The target was the Asp23/Gls24 family envelope stress response protein from Candidatus Hakubella thermalkaliphila.

Target sequence: MISIKNEYGEIRISEEAIADIASCTAMQCYGVVGLAGRTFPKGIPDFLKKSLKKGVLVSQREDDSYDLDLYVVIEYGTRLAEVARNLCEQVRYQVESMTGARVGHVEVHVQRLKMDK

Starting antibody Fv, with heavy (HC) and light (LC) chains each numbered sequentially: VH: DVQLQESGPSLVKPSQTLSLTCSVTGDSITNFLWSWIRKFPGNRLEYMGYVSSIGVTYYNPSLKSRISITRDTSKNQYYLDLNSVTTEDTATYYCANGEFDYWGQGTLVTVSA VL: DIVLTQSPATLSVTPGNSVSLSCRASQSILSNLHWYQQKSHESPRLLIKFASELESGIPSRFSGSGSGTDFTLSINSVETEDFGMYFCQQDFMLPVTFGGGTKLEIK

This is the structural model for those sequences.
């Protein structure tokens, strides 16, 4: 939960909202063709499991920044690193601009779908 | 080197479906993301959508679900279907690869009665 | 959709002189901006990718710069084969969008 205070009160932004923005942004990134299945790191708290079902893991750091882990399908060969870099930068930009949250680390976990005729 | 070539009718009547073929040589369409782009009179370019190496599609929302992109891997071809066309769909249609470094020569499609 | 605004719409130049073409994005697209040349009756040709990376086979008189919202294509010592249309294109967000173009013509 992000809490943003100003002279008029407090704004609370859920980590679910951060995950929703990140997953929606990932689907808008050129070269990303899907959000992949869930491979959970060991010991994931129950309150984070809902956001992981959207292909995004959101973790709050002690300094109140957020780390994002994205589980995506990127469709194609020679530009995989460039697509992944663009995805990270685009997600960071959109999460920070829409929520005011500070994003620390964005890591991309690329998965491949099986060929389907 | 990769080569792309559009083919299909040059004249389509309003309310019909515009159907185009992109024939790819020099690579397999299962290796790349493959796109359709059109250029309207007046030099405005519009990205229409893609089909991925595994058959996943993206369509520009501006086309309001009128668009379908399919492929035939055995022929190394992918296709554009644009339903319910109007004169506003008159354009030069291009196929291109996912990185846009290979383009077909383009085919002019006129929509008129 | 991200709007790319190119200026000027038309640029007249004497061969041998240098020019700069502008592309402005409606929001930050970082460096996800690419430049194309299109001559009459031809398909677009990729010149510059990722704002500044010269595509293989493109003459070194072409260069690109910028990031965020403001991008420039520069042509050092314009040659007669350089006349035609120039488009910028972004792939930061879907849908992919193109600028309206700049026509480079002989003065």
């Amino acid at each position: 939960m992000i809490s943003i205070k100003n002279e008029y009160g407090e704004i609370r932004i859920s980590e679910e909202a951060i995950a929703d923005i990140a997953s929606c942004t990932a689907m808008q990134c050129y070269g990303v063709v899907g959000l992949a299945g869930r491979t959970f790191p060991k010991g994931i708290p129950d309150f984070l499991k809902k956001s992981l079902k959207k292909g995004v893991l959101v973790s709050q750091r002690e300094d109140d920044s957020y780390d994002l882990d994205l589980y995506v399908v990127i469709e194609y060969g020679t530009r995989l690193a460039e697509v992944a870099r663009n995805l990270c930068e685009q997600v960071r930009y959109q999460v920070e601009s829409m929520t005011g949250a500070r994003v620390g680390h964005v890591e991309v976990h690329v998965q491949r779908l099986k060929m389907d005729k | 080197d990769v080569q792309l070539q559009e083919s299909g009718p040059s004249l389509v009547k309003p309310s019909q479906t515009l159907s185009l073929t992109c024939s790819v040589t020099g690579d397999s369409i299962t290796n790349f993301l493959w796109s359709w782009i059109r250029k309207f009179p007046g030099n405005r370019l519009e990205y229409m959508g893609y089909v991925s190496s595994i058959g996943v599609t993206y369509y520009n929302p501006s086309l309001k679900s009128r668009i379908s992109i399919t492929r035939d891997t055995s022929k190394n071809q992918y296709y554009l279907d644009l339903n319910s066309v109007t004169t506003e769909d008159t354009a030069t249609y291009y196929c291109a690869n996912g990185e846009f470094d290979y383009w077909g020569q383009g085919t002019l499609v006129t929509v008129s009665a | 959709d991200i709007v790319l605004t190119q200026s000027p719409a038309t640029l007249s130049v004497t061969p041998g002189n240098s020019v700069s073409l502008s592309c402005r994005a409606s929001q930050s697209i970082l460096s996800n901006l690419h430049w194309y040349q299109q001559k009459s009756h031809e398909s677009p040709r990729l010149l510059i990718k990722f704002a500044s990376e010269l595509e293989s086979g493109i003459p070194s008189r072409f260069s690109g710069s910028g990031s965020g919202t403001d991008f420039t294509l520069s042509i050092n010592s314009v040659e007669t084969e350089d006349f035609g249309m120039y488009f910028c294109q972004q792939d930061f967000m879907l849908p992919v969008t193109f600028g309206g173009g700049t026509k480079l013509e002989i003065k």

All structures and binding outcomes here came from computational prediction, and none was measured.

## Variant 1

Carrying HC isoleucine 54 to phenylalanine, the binder was predicted to bind much like the running best, our starting design. This CDR-H2 side chain traded target Leu113 for target Val33, apparently one hydrophobic contact for an equivalent one. We kept isoleucine.

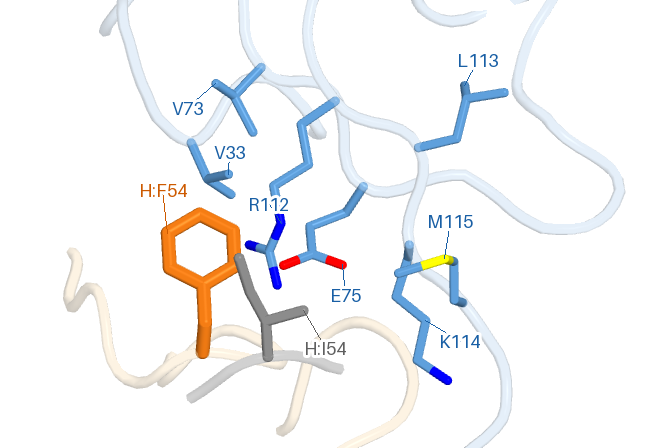
HC isoleucine 54 to phenylalanine near target Val33 and Leu113, with the old side chain gray, the new one orange and target residues blue. Each close-up shows one of several predicted models, with close polar atoms joined by dashes; only those that persist from model to model count as bonds in the text.

## Variant 2

Next came HC glutamate 99 to phenylalanine, HC phenylalanine 100 to leucine and LC valine 96 to isoleucine; modelled binding dropped sharply. In CDR-H3, HC Glu99 had hydrogen-bonded to target Thr78 and paired with target Arg79, while the other two residues lay against target Tyr30. No reliable pose emerged, leaving the cause unresolved.

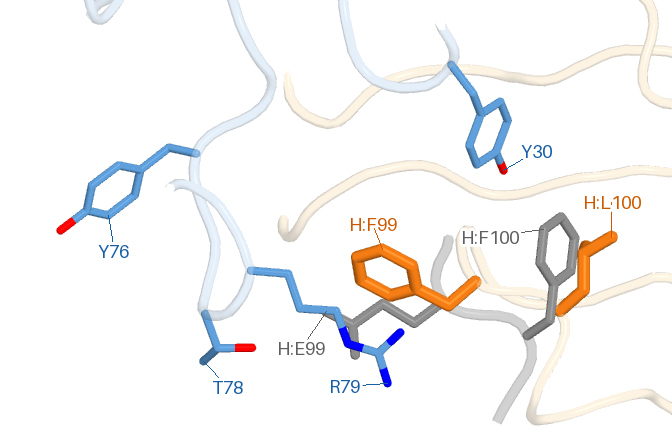
HC glutamate 99 to phenylalanine and phenylalanine 100 to leucine, with target Tyr30, Thr78 and Arg79.

## Variant 3

The variant with HC serine 52 to phenylalanine, HC glycine 98 to phenylalanine and LC phenylalanine 92 to glutamine showed poorer predicted binding. The original residues had met target Glu75, Tyr30 and Gln90, respectively. Rings may have crowded the two small HC sites, though the new pose was too uncertain to tell.

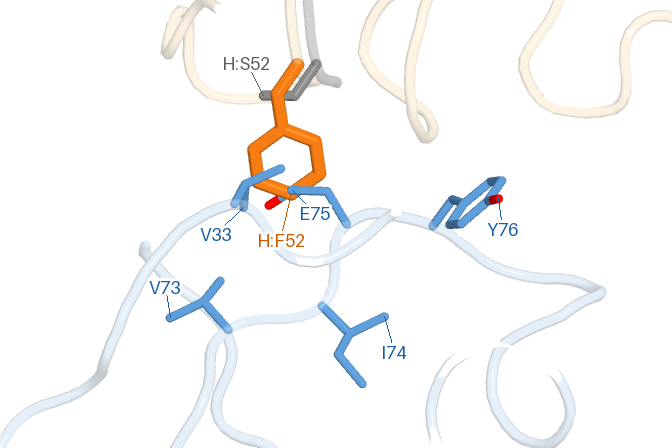
HC serine 52 to phenylalanine, overlaid on the earlier pose near target Val33 and Glu75.

## Variant 4

With HC tyrosine 50 to glutamate, the modelled binder held the target far less firmly. This CDR-H2 ring had rested on Val33, in a target strand. The complex could no longer be placed with confidence, plausibly because a carboxylate makes a poor cover for a hydrophobic side chain.

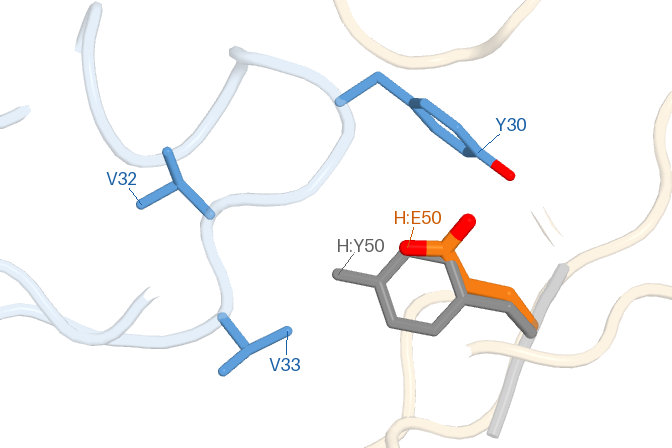
HC tyrosine 50 to glutamate, overlaid on the earlier pose near target Tyr30, Val32 and Val33.

## Variant 5

For HC tyrosine 50 to asparagine, HC serine 52 to valine and LC phenylalanine 50 to valine, computed binding was much weaker. These positions had touched target Val33, Glu75 and Glu82, respectively, and no dependable pose remained. Losing the HC ring again might have sufficed, but the replacements were not separated.

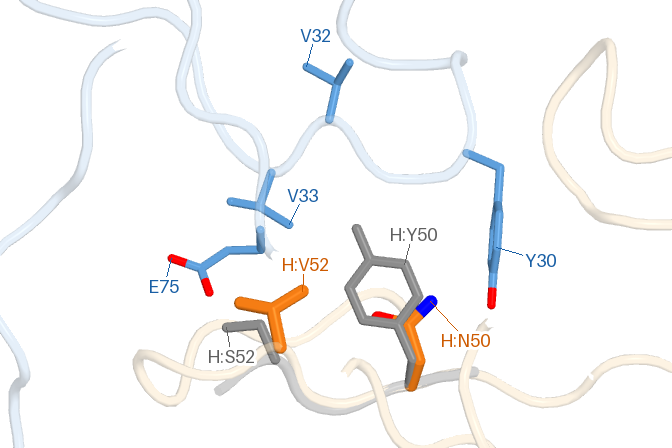
HC tyrosine 50 to asparagine and serine 52 to valine, overlaid on the earlier pose near target Val33 and Glu75.

## Variant 6

Carrying HC tyrosine 50 to arginine, the binder was probably far weaker than the running best, by prediction. Its placement was again uncertain. With both charges and a small amide faring badly here, the likeliest reading was that target Val33 needed a broad, uncharged partner.

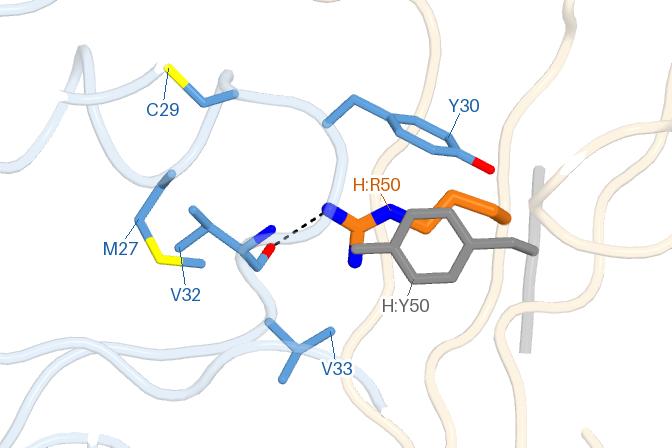
HC tyrosine 50 to arginine, with target Tyr30, Val32 and Val33.

## Variant 7

We tried HC serine 35 to phenylalanine, LC leucine 30 to arginine and LC asparagine 32 to arginine; predicted binding fell steeply. HC Ser35 had grazed target Tyr30. In CDR-L1, LC Leu30 had leaned on Glu89 of a target helix, and LC Asn32 had hydrogen-bonded to its Asn86. Arginine might have complemented that glutamate, but no trustworthy pose formed, perhaps because of the added bulk.

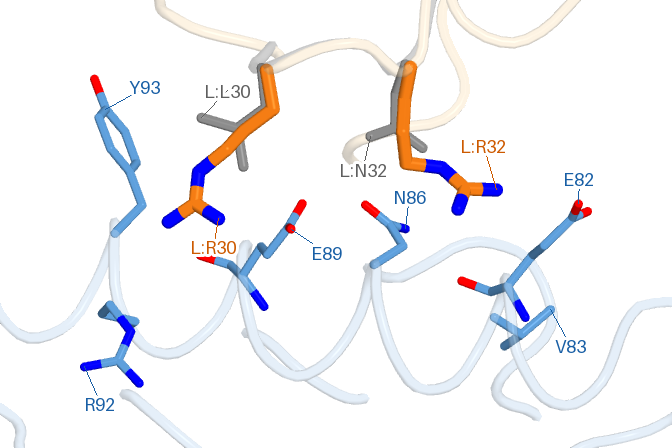
LC leucine 30 and asparagine 32, each to arginine, overlaid on the earlier pose near target Asn86 and Glu89.

## Variant 8

The HC phenylalanine 32 to histidine variant showed better predicted binding. In CDR-H1, the phenylalanine had lacked a steady contact, and histidine only brushed target Glu75. Its neighbor HC Leu33, however, gained a backbone hydrogen bond to that glutamate, so the smaller, more polar ring may have helped the loop settle. HC Ser52 and Glu99 lost some contacts, yet this became the running best.

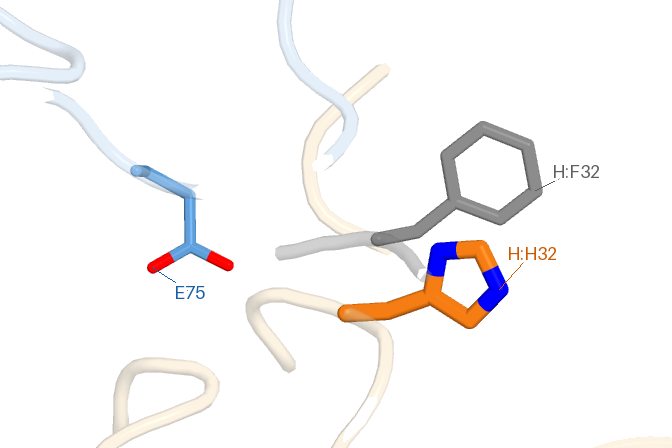
HC phenylalanine 32 to histidine, with target Glu75.

## Variant 9

With LC methionine 93 to phenylalanine, the binder was expected to hold the target about as firmly. In CDR-L3, methionine had touched target Gln90, and the ring also reached target Gln28 and Cys29. That wider contact brought no clear gain, so methionine stayed.

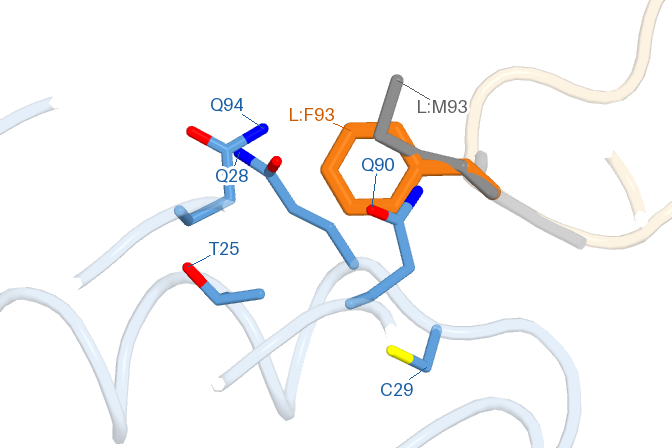
LC methionine 93 to phenylalanine, with target Gln28, Cys29 and Gln90.

## Variant 10

For LC glutamate 53 to isoleucine, LC leucine 94 to valine and LC valine 96 to leucine, computed binding was essentially unaltered. LC position 53 lost its salt bridge to target Arg79, but HC Glu99 formed one, possibly compensating. Both new CDR-L3 residues still met target Tyr30, and LC Val94 kept the backbone bond to target Gln28. None was carried forward.

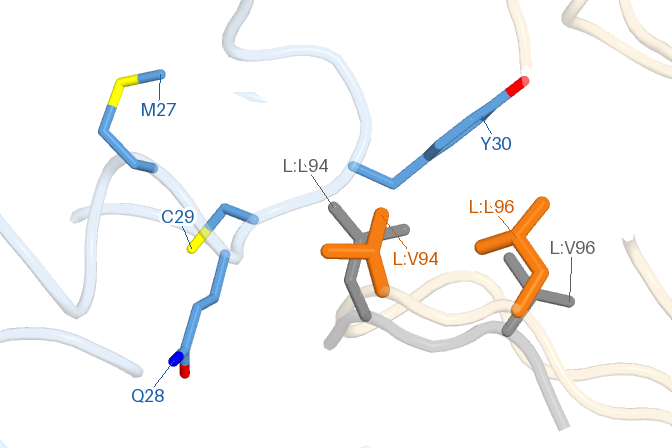
LC leucine 94 to valine and valine 96 to leucine, with target Gln28, Cys29 and Tyr30.

## Variant 11

Carrying HC serine 35 to methionine, HC serine 53 to arginine and LC leucine 30 to glutamate, the binder was predicted to be far weaker. HC Ser53 had hydrogen-bonded to target Glu75, and no credible pose survived. Methionine may have crowded target Tyr30, or the new glutamate may have repelled target Glu89.

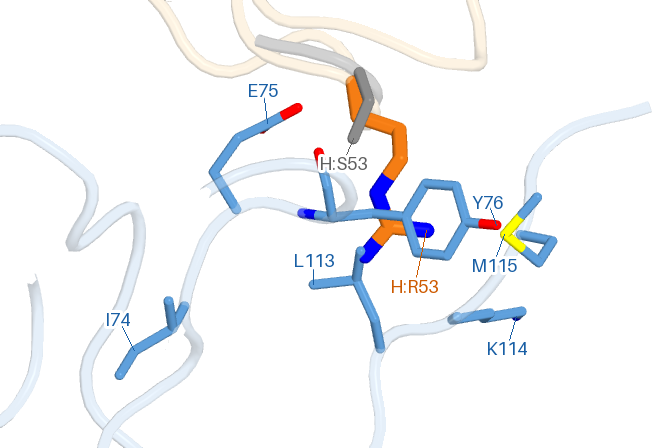
HC serine 53 to arginine, overlaid on the earlier pose near target Glu75, Tyr76 and Met115.

## Variant 12

We tried HC leucine 33 to methionine, HC valine 56 to threonine and HC glutamate 99 to arginine; modelled binding rose. Flexible methionine kept the target Glu75 contacts and also reached target Tyr30. Where valine had skimmed target Val33, threonine offered a hydroxyl and hydrogen-bonded to its backbone. Arginine, like the glutamate before it, made only glancing contact. Credit could not be divided, and all three entered the running best.

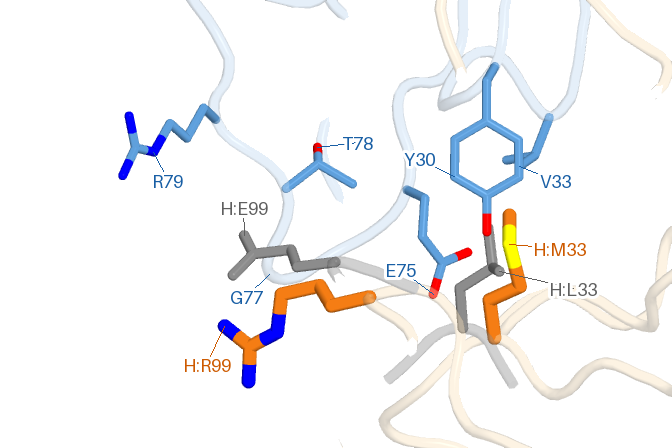
HC leucine 33 to methionine and glutamate 99 to arginine, with target Tyr30, Glu75 and Gly77.

## Variant 13

The variant with LC asparagine 32 to tyrosine, LC phenylalanine 50 to aspartate and LC glutamate 53 to tryptophan showed much poorer predicted binding. Tyrosine hydrogen-bonded to both target Asn86 and Glu89. But the two CDR-L2 replacements gave up ring packing and a salt bridge at target Arg79, and aspartate sat near target Glu82. Those like charges plausibly contributed.

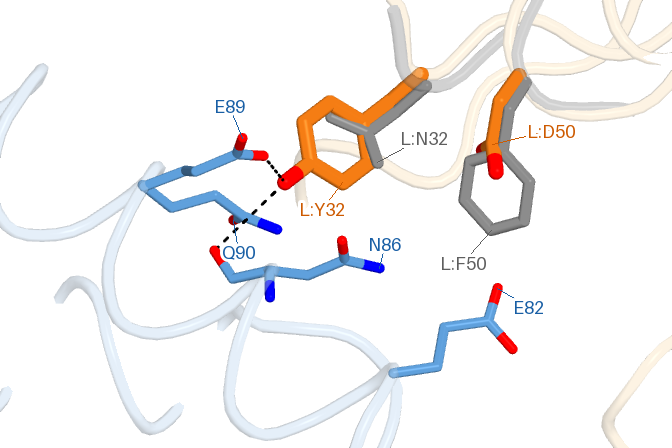
LC asparagine 32 to tyrosine and phenylalanine 50 to aspartate near target Glu82, Asn86 and Glu89, with the old binder overlaid on the new pose.

## Variant 14

With HC histidine 32 to tyrosine, HC methionine 33 to phenylalanine and HC glycine 98 to glutamine, the modelled binder held the target far less firmly. Each larger residue gained contacts, around target Tyr30, Val33 or Tyr76. Meanwhile HC Tyr50 and Ile54 left target Val33, and HC Ser53 lost its backbone bond to target Glu75. The extra bulk may have pushed CDR-H2 away.

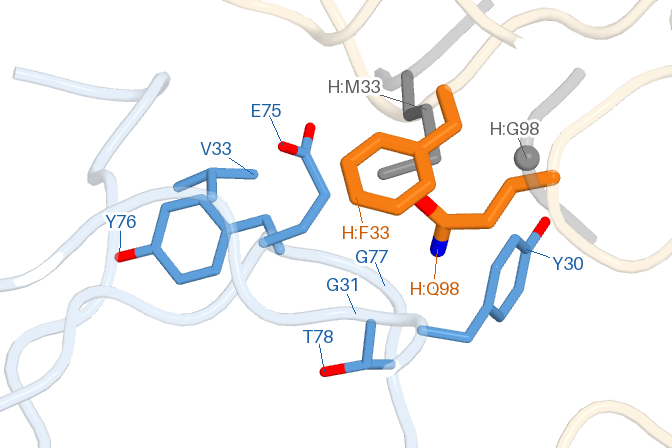
HC methionine 33 to phenylalanine and glycine 98 to glutamine, with target Tyr30, Val33 and Glu75.

## Variant 15

For HC serine 53 to tyrosine, HC arginine 99 to glutamate and LC aspartate 91 to threonine, computed binding was tighter. Tyrosine gave up serine's side-chain bond to target Glu75 but kept the backbone bond, and spread across target Val73, Tyr76 and Met115. The restored glutamate stayed peripheral, while threonine kept the target Tyr30 contact without a charge. HC Tyr50 also gained a hydrogen bond to the target Val32 backbone. The new ring's coverage was a plausible cause, though never isolated, and the trio became the running best.

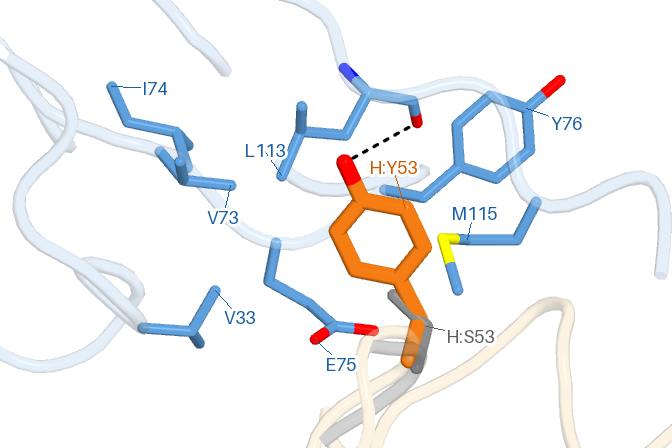
HC serine 53 to tyrosine, with target Val73, Glu75, Tyr76 and Met115.

## Variant 16

Carrying HC tryptophan 34 to leucine, LC phenylalanine 50 to tryptophan and LC serine 52 to aspartate, the binder was predicted to roughly match the running best. LC Trp50 still lay against target Arg79 and added target Glu82, suggesting that either ring served. The other two positions had no steady contact before or after. We kept none.

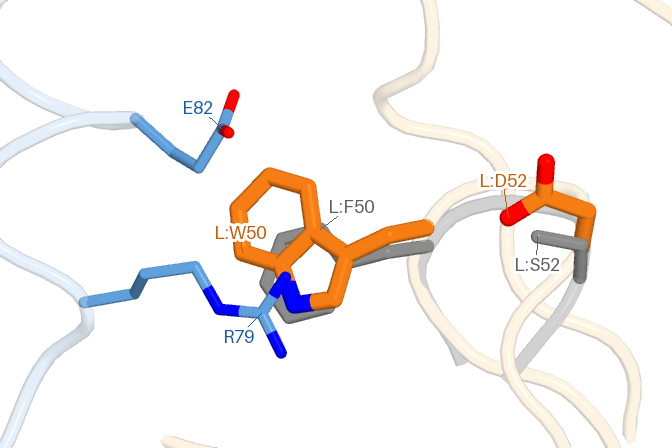
LC phenylalanine 50 to tryptophan and serine 52 to aspartate, with target Arg79 and Glu82.

## What the target wanted

The overall best was variant 15, predicted to bind far better than the start, with a moderately confident interface. It differed by HC His32, Met33, Tyr53 and Thr56, and LC Thr91.

Its sequence: VH: DVQLQESGPSLVKPSQTLSLTCSVTGDSITNHMWSWIRKFPGNRLEYMGYVSYIGTTYYNPSLKSRISITRDTSKNQYYLDLNSVTTEDTATYYCANGEFDYWGQGTLVTVSA VL: DIVLTQSPATLSVTPGNSVSLSCRASQSILSNLHWYQQKSHESPRLLIKFASELESGIPSRFSGSGSGTDFTLSINSVETEDFGMYFCQQTFMLPVTFGGGTKLEIK

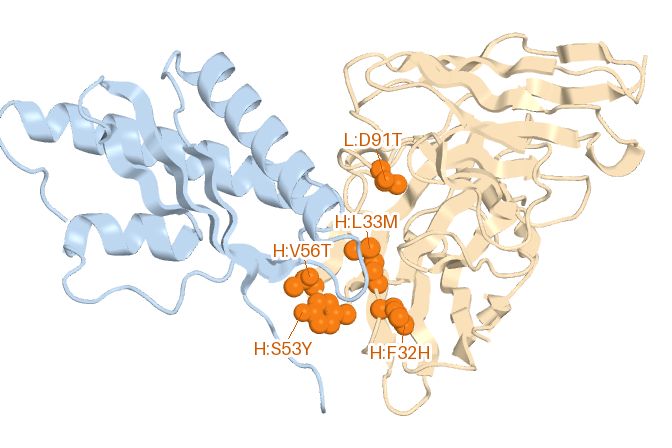
The whole final complex, with the target pale blue, the binder pale orange and side chains differing from the start as orange spheres.

The predictions favored uncharged cover for the target strands, above all HC Tyr50 on target Val33, with a hydrophobic residue at HC 54. HC His32 was the only gain isolated. Winning combinations added flexible HC Met33, a hydroxyl at HC 56 and a ring at HC 53.

Target Tyr30 was enclosed by HC Met33 and Phe100 and LC Thr91, Leu94 and Val96, with a backbone bond from HC Gly98. Modest aliphatic swaps at LC 94 and 96 were tolerated. Along the target helix, the best design kept LC Leu30, Asn32 and Phe92, and an aromatic LC 50 suited target Arg79.

The predictions argued most clearly against charge at HC 50. From combined replacements only, they also discouraged bulk at HC 35, 52 and 98, charge at LC 30, and an acid at LC 50 beside target Glu82.